# Nanobody variants against a DUF1922 domain-containing protein

The starting design is a 117-residue nanobody modelled against a DUF1922 domain-containing protein from Methanomicrobiales. All structures and effects on binding described here are computed from a model's assessment of the interface, not measured.

Starting design: QLQLVESGGGLVQAGGSMRLSCAASGSIENYAMGWHRQAPGKQRELVAALGRGSTVYDDSVKGRFTISRDNTKNTVYLQMNSLKVEDTAVYYCARIVDYNGQQVYYWGQGTQVTVSS

Target: MSTYRVIRCPGCHQFTYTDYYGKWKLCPVCGEVISVRNVPVYLEVDDFSEAEVLIKEVERYLSHTGRLDLTREEVDLIREKYVEWLNGPAA

This is the structural model for those sequences.
């Protein structure tokens, strides 16, 4: 059961996360207010710490490669790896 | 210390209009601001929020309510049109900030809005 959603601010393009039931989010970087239903959800996770780790890894990857966003294939892979992690070792 | 003082509430007939004001003791220009409301027996809920250049509205008020601000007067407004009995609540102004990934609210004291049929 997912309790957080990883999203990207449409104003500054930084990744952030929001509560599972949250309809809106204040972007912590640029101060825009985000309507959650109007933005893509990159991953749903059980814990905010997982969201924070994912965000740091993705931002490092995009920064290192000079790329603006993940491809659909990369997003699908991240989702698959997360599911494998959930179904593998005990938490 | 930030103070937020709401005004403009009162009694209004269904279908009517009302404008709420929220005067801040300091600058609001670079802050997210919002209106929430709490009806009897219900949780406080978002009505509208205004970020740097964006707005969000609860679906129940979209198209009827408009949030705005005047940075020179350090004042946030909520224009409420086509009011319904269901809009009856205490309306709270808030400054909304992020702290360690959590949305933290600095609330005003509230103003009562009562919509009669």
């Amino acid at each position: 059961m997912s309790t957080y959603r990883v999203i990207r601010c449409p104003g500054c393009h930084q990744f952030t996360y929001t509560d599972y039931y949250g309809k809106w989010k204040l972007c912590p970087v640029c101060g825009e207010v985000i309507s959650v239903r109007n933005v893509p959800v990159y991953l749903e996770v059980d814990d905010f710490s997982e969201a924070e780790v994912l965000i740091k890894e993705v931002e490092r990857y995009l920064s290192h490669t000079g790329r603006l966003d993940l491809t659909r294939e990369e997003v699908d892979l991240i989702r698959e790896k997360y599911v494998e992690w959930l179904n593998g070792p005990a938490a | 210390q930030l103070q937020l003082v709401e005004s403009g509430g009162g009694l209004v007939q269904a279908g009517g209009s009302m404008r709420l004001s929220c005067a801040a003791s300091g600058s609001i220009e670079n802050y997210a601001m919002g209106w929430h409301r709490q009806a009897p027996g219900k949780q406080r809920e978002l009505v509208a929020a205004l970020g740097r250049g964006s707005t969000v509205y609860d679906d129940s008020v979209k198209g009827r309510f408009t949030i705005s601000r005047d940075n020179t007067k350090n004042t946030v407004y909520l224009q409420m049109n086509s009011l319904k009995v269901e809009d009856t609540a205490v309306y709270y102004c808030a400054r909304i900030v992020d702290y360690n990934g959590q949305q933290v609210y600095y609330w005003g004291q509230g103003t009562q809005v009562t919509v009669s049929s």

Numbering runs sequentially along each chain and follows no antibody scheme. The binder sits mainly on the target's strands. Binder Leu46, Ala49, Val56, Ile96 and Tyr105 surround target Trp24, while binder Ala32 and Gln103 meet target Leu26. In CDR2, Arg52, Gly53 and Ser54 hydrogen-bond to the target stretch from Gly31 to Val33, and framework Asp59 forms a salt bridge with target Arg37.

Each step mutates the working design, meaning the best binder so far, and is compared with it.

Step 1. Would Ala32→Val be considered an affinity-maturing change? Prediction: No, it is expected to erode affinity. Ala32 in CDR1 rests against target Leu26. The valine variant cannot be placed reliably, so crowding by its branched side chain is only an inference. Alanine stays.

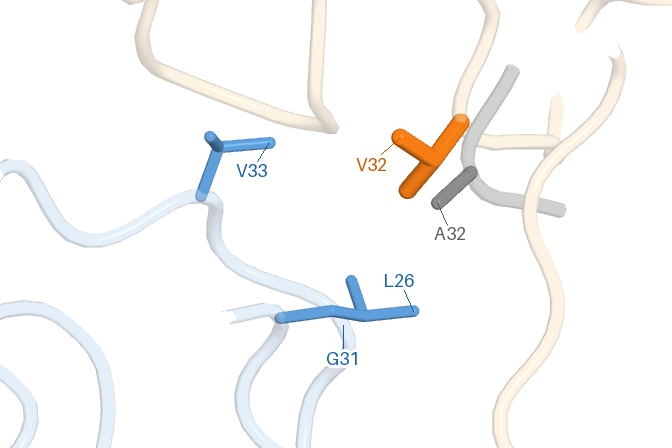
Ala32→Val near target Leu26, Gly31 and Val33, with the old side chain gray, the new one orange and target residues blue. Throughout, dashed lines are the polar contacts of just the one model drawn; only those that persist from model to model count as bonds in the text.

Step 2. How does Gln103→Asn affect complex formation? Prediction: Complex formation is favoured. The shorter CDR3 amide keeps the hydrogen bond to the target's Leu26 backbone, adds one to the Trp24 backbone, and shifts its packing from Leu26 to Trp24 and Lys25. The whole loop seems to settle better: binder Asp98 gains a salt bridge to target Lys25, binder Asn100 reaches target Phe48, and binder Gly101 pairs backbones with target Asp19. Asn103 joins the working design.

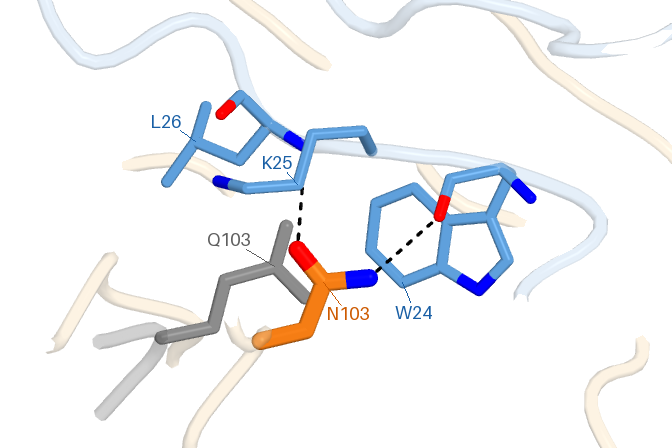
Gln103→Asn beside target Trp24, Lys25 and Leu26.

Step 3. Is Ser54→Tyr likely to harm binding? Prediction: Yes, likely very harmful. The serine hydroxyl in CDR2 bonds to target Glu32 and the Val33 backbone. Tyrosine gives up both bonds to lie against target Pro10 and Glu32, and binder Arg52 loses its backbone pairing with target Gly31. The ring probably holds its hydroxyl too far out. Serine stays.

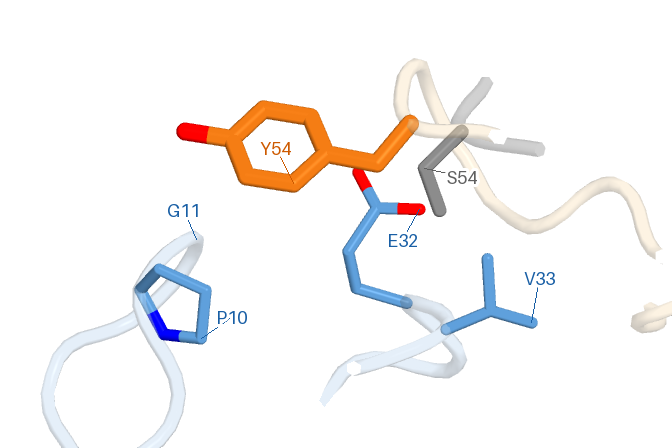
Ser54→Tyr with target Pro10, Gly11, Glu32 and Val33.

Step 4. Does Leu50→Phe + Gly53→Asn improve binding, or is it a liability? Prediction: It is a liability in the model. In CDR2, either residue at 50 only grazes target Val33, and Asn53 adds a hydrogen bond to target Glu32. However, binder Gly101 loses its backbone bond to target Asp19. Neither mutation can be blamed alone, and both are dropped.

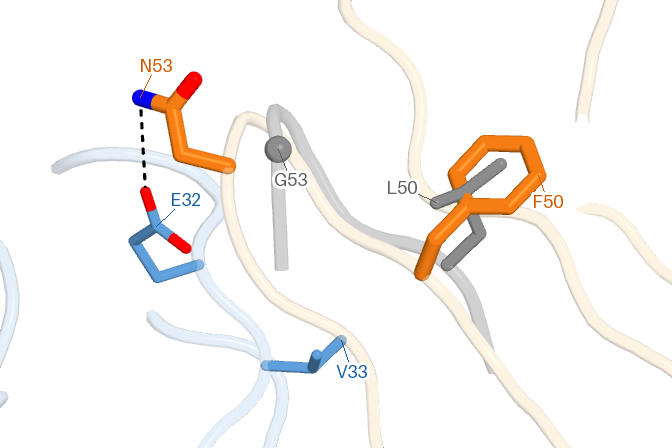
Leu50→Phe + Gly53→Asn near target Glu32 and Val33.

Step 5. Does Ile96→Leu + Tyr105→Arg make the binder stickier? Prediction: No, it is expected to be far less sticky. Both original CDR3 residues press on target Trp24, and Ile96 also touches target Leu26. No dependable binding mode emerges. Reshaping this hydrophobic patch while adding a charge may spoil its fit, and the pair is discarded.

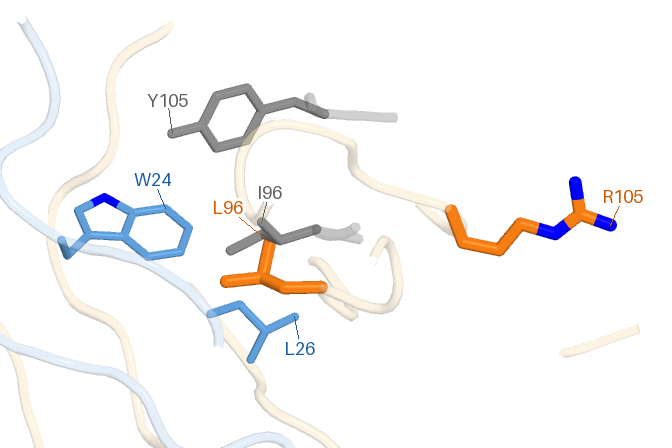
Ile96→Leu + Tyr105→Arg with target Trp24 and Leu26.

Step 6. Would you expect Arg52→Trp to destabilise the complex? Prediction: Yes, the complex is likely destabilised. Tryptophan preserves this CDR2 position's backbone bond to target Gly31 and adds packing against Cys30 and Gly31. Binder Ser54, though, loses a hydrogen bond to target Glu32, which may cost more than the ring supplies. Arginine stays.

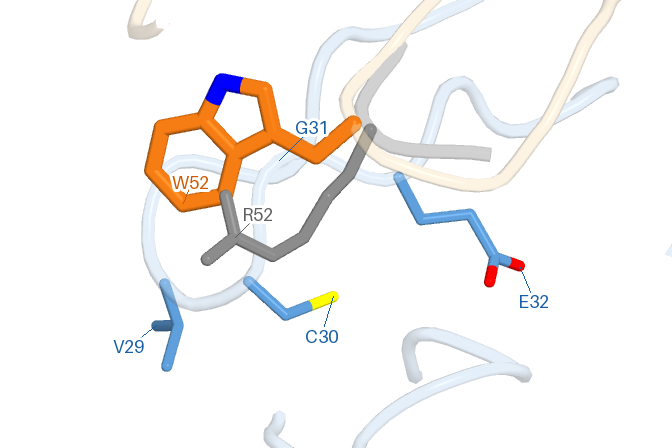
Arg52→Trp beside target Val29, Cys30, Gly31 and Glu32.

Step 7. Would Gly51→Phe + Arg52→Ser mature affinity? Prediction: No, predicted affinity falls sharply. Binder Gly51 brushes target Gly31 and Val33, next to the backbone bond made by binder Arg52. The variant has no trustworthy placement. A ring might obstruct the close approach of CDR2, but the two effects cannot be separated. Neither mutation is kept.

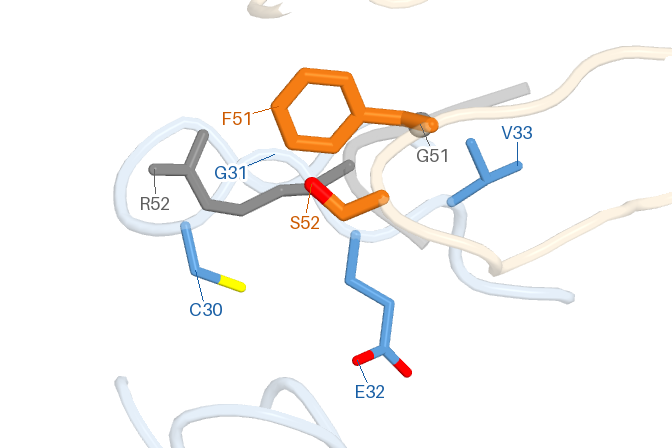
Gly51→Phe + Arg52→Ser along target Cys30 to Val33.

Step 8. What does Asn100→Leu do to complex formation? Prediction: It leaves it about unchanged. Both side chains lean from CDR3 onto Phe48 in a target helix, so this contact apparently gains little from a more hydrophobic residue. Asparagine stays.

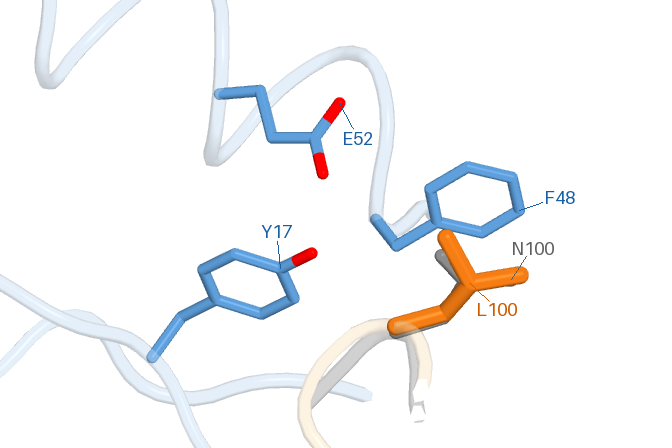
Asn100→Leu near target Tyr17, Phe48 and Glu52.

Step 9. Is Gly53→Ala likely to harm binding? Prediction: No, likely neutral. The backbone hydrogen bond to target Glu32 persists, and binder Arg52 adds its own. CDR2 seems to have room for a methyl group without profiting from it, so the working design is unchanged.

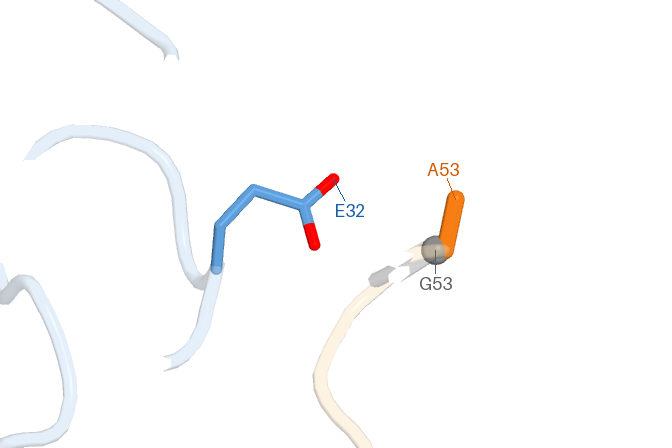
Gly53→Ala beside target Glu32.

Step 10. Does Gly53→Thr + Val97→Thr improve binding, or is it a liability? Prediction: It improves modelled binding. Thr53 keeps the backbone bond to target Glu32 and adds one through its hydroxyl, while the backbone of binder Arg52 also engages that glutamate. Position 97 in CDR3 only skims target Leu26, before and after. The contacts point toward Thr53, but it is not tested alone, and Asn53 makes a similar bond in the losing pair of step 4. Both threonines are carried forward.

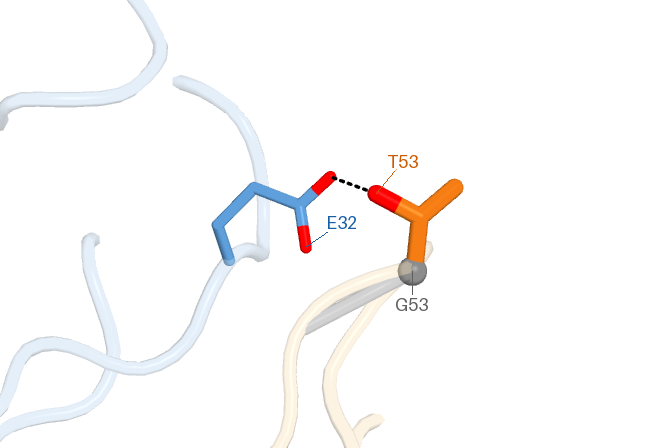
Gly53→Thr beside target Glu32.

Step 11. Does Gly101→Ile make the binder stickier? Prediction: No, it is computed to be much less sticky. Gly101 in CDR3 pairs its backbone with target Asp19, and with isoleucine the docking becomes uncertain. Glycine may allow a turn or close approach that a branched residue prevents, and it stays.

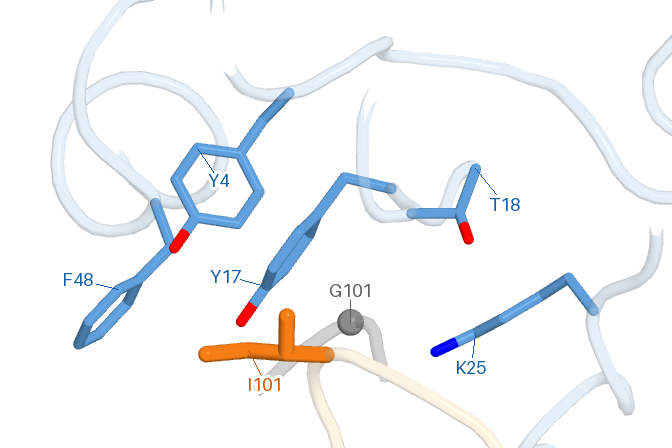
Gly101→Ile among target Tyr4, Tyr17, Thr18, Lys25 and Phe48.

Step 12. Would you expect Asp98→Tyr to destabilise the complex? Prediction: Yes, likely severely. Asp98 in CDR3 forms a salt bridge with target Lys25 and touches Pro28. The variant yields no reliable arrangement to inspect, though lost charge and added bulk are both plausible causes. Aspartate stays.

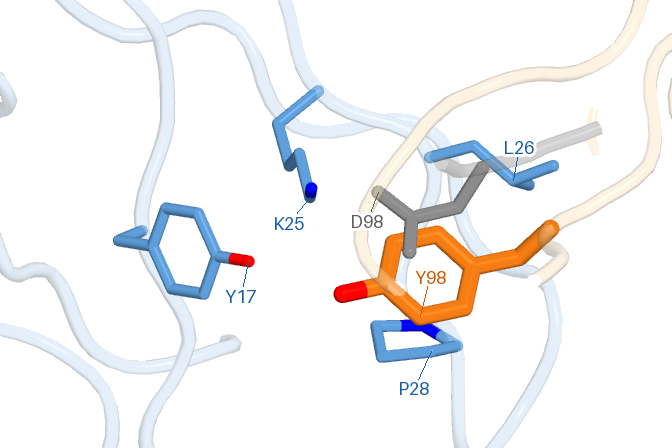
Asp98→Tyr with target Tyr17, Lys25, Leu26 and Pro28.

Step 13. Would Asn103→His count as affinity-maturing? Prediction: No, expected affinity stays flat. Histidine retains the packing on target Trp24 and Lys25 and the bond to the Leu26 backbone, but loses the bond to Trp24. New hydrogen bonds, from binder Gly101 to target Lys25 and binder Gln102 to target Tyr4, may compensate. Asparagine stays.

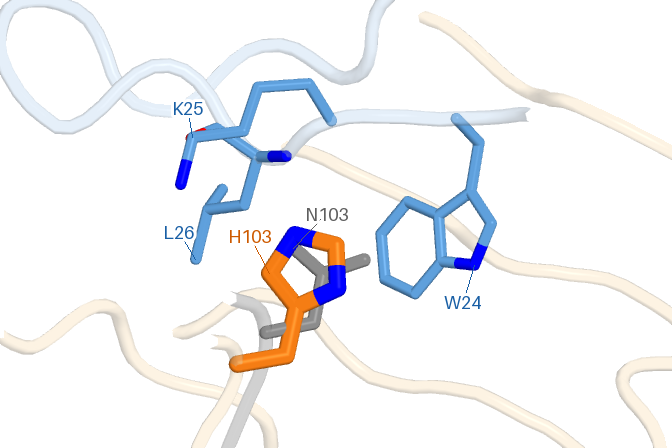
Asn103→His beside target Trp24, Lys25 and Leu26.

Step 14. How does Ile96→Phe + Asn100→Leu affect complex formation? Prediction: It is strongly disfavoured. Phe96 keeps target Leu26 but trades Trp24 for Val33, and binder Ala49, Asn103 and Tyr105 also stop packing against that tryptophan. Leu100 still meets target Phe48 and is neutral alone in step 8, so the larger ring at 96 is the probable cause. Both are dropped.

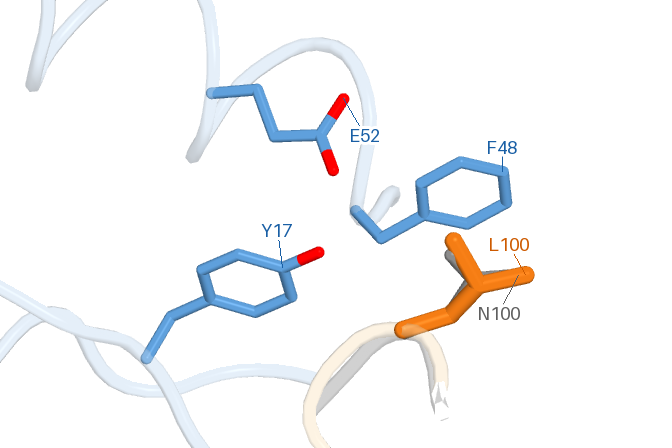
Asn100→Leu, one of the two mutations, near target Tyr17, Phe48 and Glu52.

Step 15. Is Ala32→Trp + Thr53→Lys likely to harm binding? Prediction: Yes, likely very harmful. The pair replaces a small contact with target Leu26 and a hydroxyl bonded to target Glu32, and no convincing complex results. Crowding at binder position 32 would agree with step 1, but the lysine may contribute. Neither is kept.

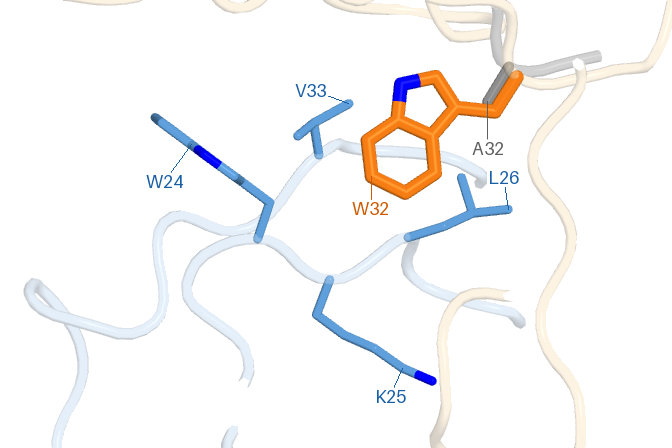
Ala32→Trp with target Trp24, Lys25, Leu26 and Val33.

Step 16. Does Asp98→Ser improve binding, or is it a liability? Prediction: It is a large predicted liability. Serine touches target Leu26 and Pro28 but offers Lys25 only a hydrogen bond in place of the salt bridge. Binder Asn103 also loses its packing on that lysine. With both a small and a large neutral residue faring badly, the charge appears to matter. Aspartate stays.

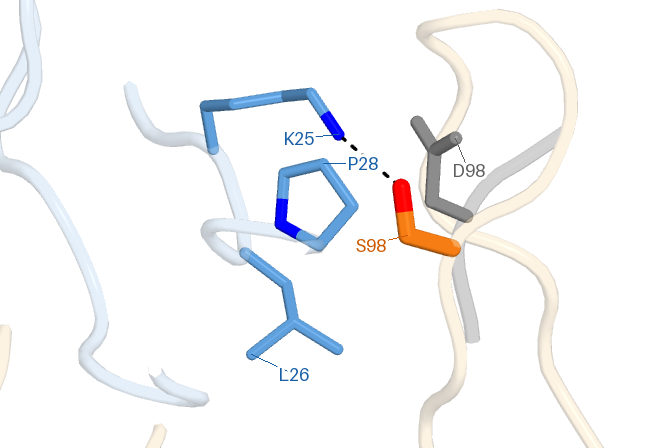
Asp98→Ser beside target Lys25, Leu26 and Pro28.

Step 17. Does Ala49→Met make the binder stickier? Prediction: No, it is expected to be less sticky. Ala49 in CDR2 sits against target Trp24, whereas methionine reaches Leu26 and Val33. CDR3 gains contacts with target Thr18 and Asp19, but binder Arg52 and Ser54 each lose one with target Glu32, and binder Asp59 loses its salt bridge to target Arg37. The longer side chain may shift the binder. Alanine stays.

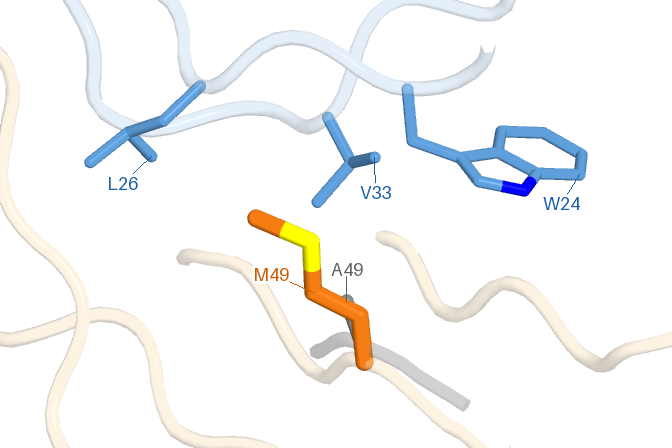
Ala49→Met with target Trp24, Leu26 and Val33.

Step 18. Would you expect Tyr31→Ile to destabilise the complex? Prediction: No, the complex is likely stabilised. Neither residue at this CDR1 position touches the target consistently, so the contacts do not explain the gain. Ile31 enters the working design.

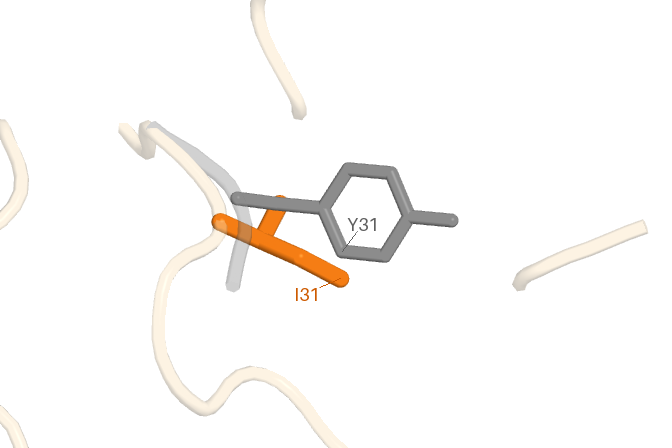
Tyr31→Ile, with no target residue close enough to draw.

Step 19. Would Asn100→Leu mature affinity in this working design? Prediction: No, predicted affinity stays flat. As in step 8, leucine simply takes over the contact with target Phe48. Asparagine stays.

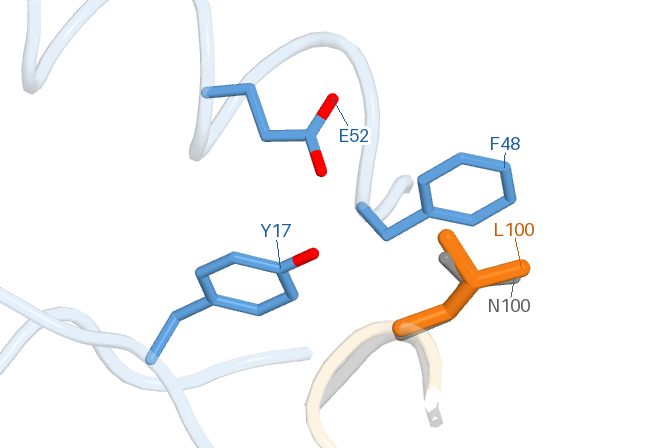
Asn100→Leu with target Tyr17, Phe48 and Glu52.

The best design overall carries Tyr31→Ile + Gly53→Thr + Val97→Thr + Gln103→Asn. It is predicted to bind far better than the start, and its interface is modelled with confidence.

Final design: QLQLVESGGGLVQAGGSMRLSCAASGSIENIAMGWHRQAPGKQRELVAALGRTSTVYDDSVKGRFTISRDNTKNTVYLQMNSLKVEDTAVYYCARITDYNGQNVYYWGQGTQVTVSS

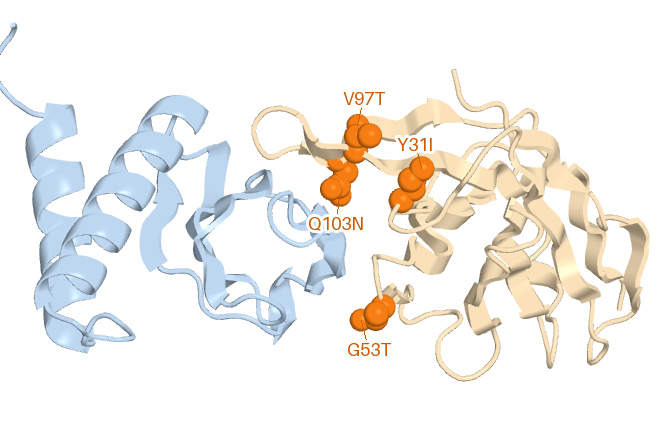
The final complex, with the target pale blue, the binder pale orange and side chains that differ from the start as orange spheres.

What does this target want from a binder? The predictions favour a snug hydrophobic surface around target Trp24 and Leu26, built from small alanines at binder positions 32 and 49 together with Ile96 and Tyr105. Binder Leu46 and Val56 complete that surface and Asp59 pairs with target Arg37, though these three are untested.

Along target Gly31 to Val33, they favour CDR2 backbone hydrogen bonds supported by short hydroxyl side chains: Ser54, and Thr53 as tested alongside Thr97. Binder Arg52 adds a salt bridge to target Glu32 in the final model. In CDR3, they favour a negative charge at 98 facing target Lys25, glycine at 101, and asparagine or histidine at 103 to bond with the target backbone. Binder position 100 accepts asparagine or leucine, and 31 prefers isoleucine to tyrosine for reasons the contacts do not show.

The predictions argue against neutralising binder Asp98 and against adding bulk at binder positions 32, 49, 52, 54, 96 or 101. New packing does not appear to repay the loss of the existing contacts with target Trp24, Lys25 and Glu32.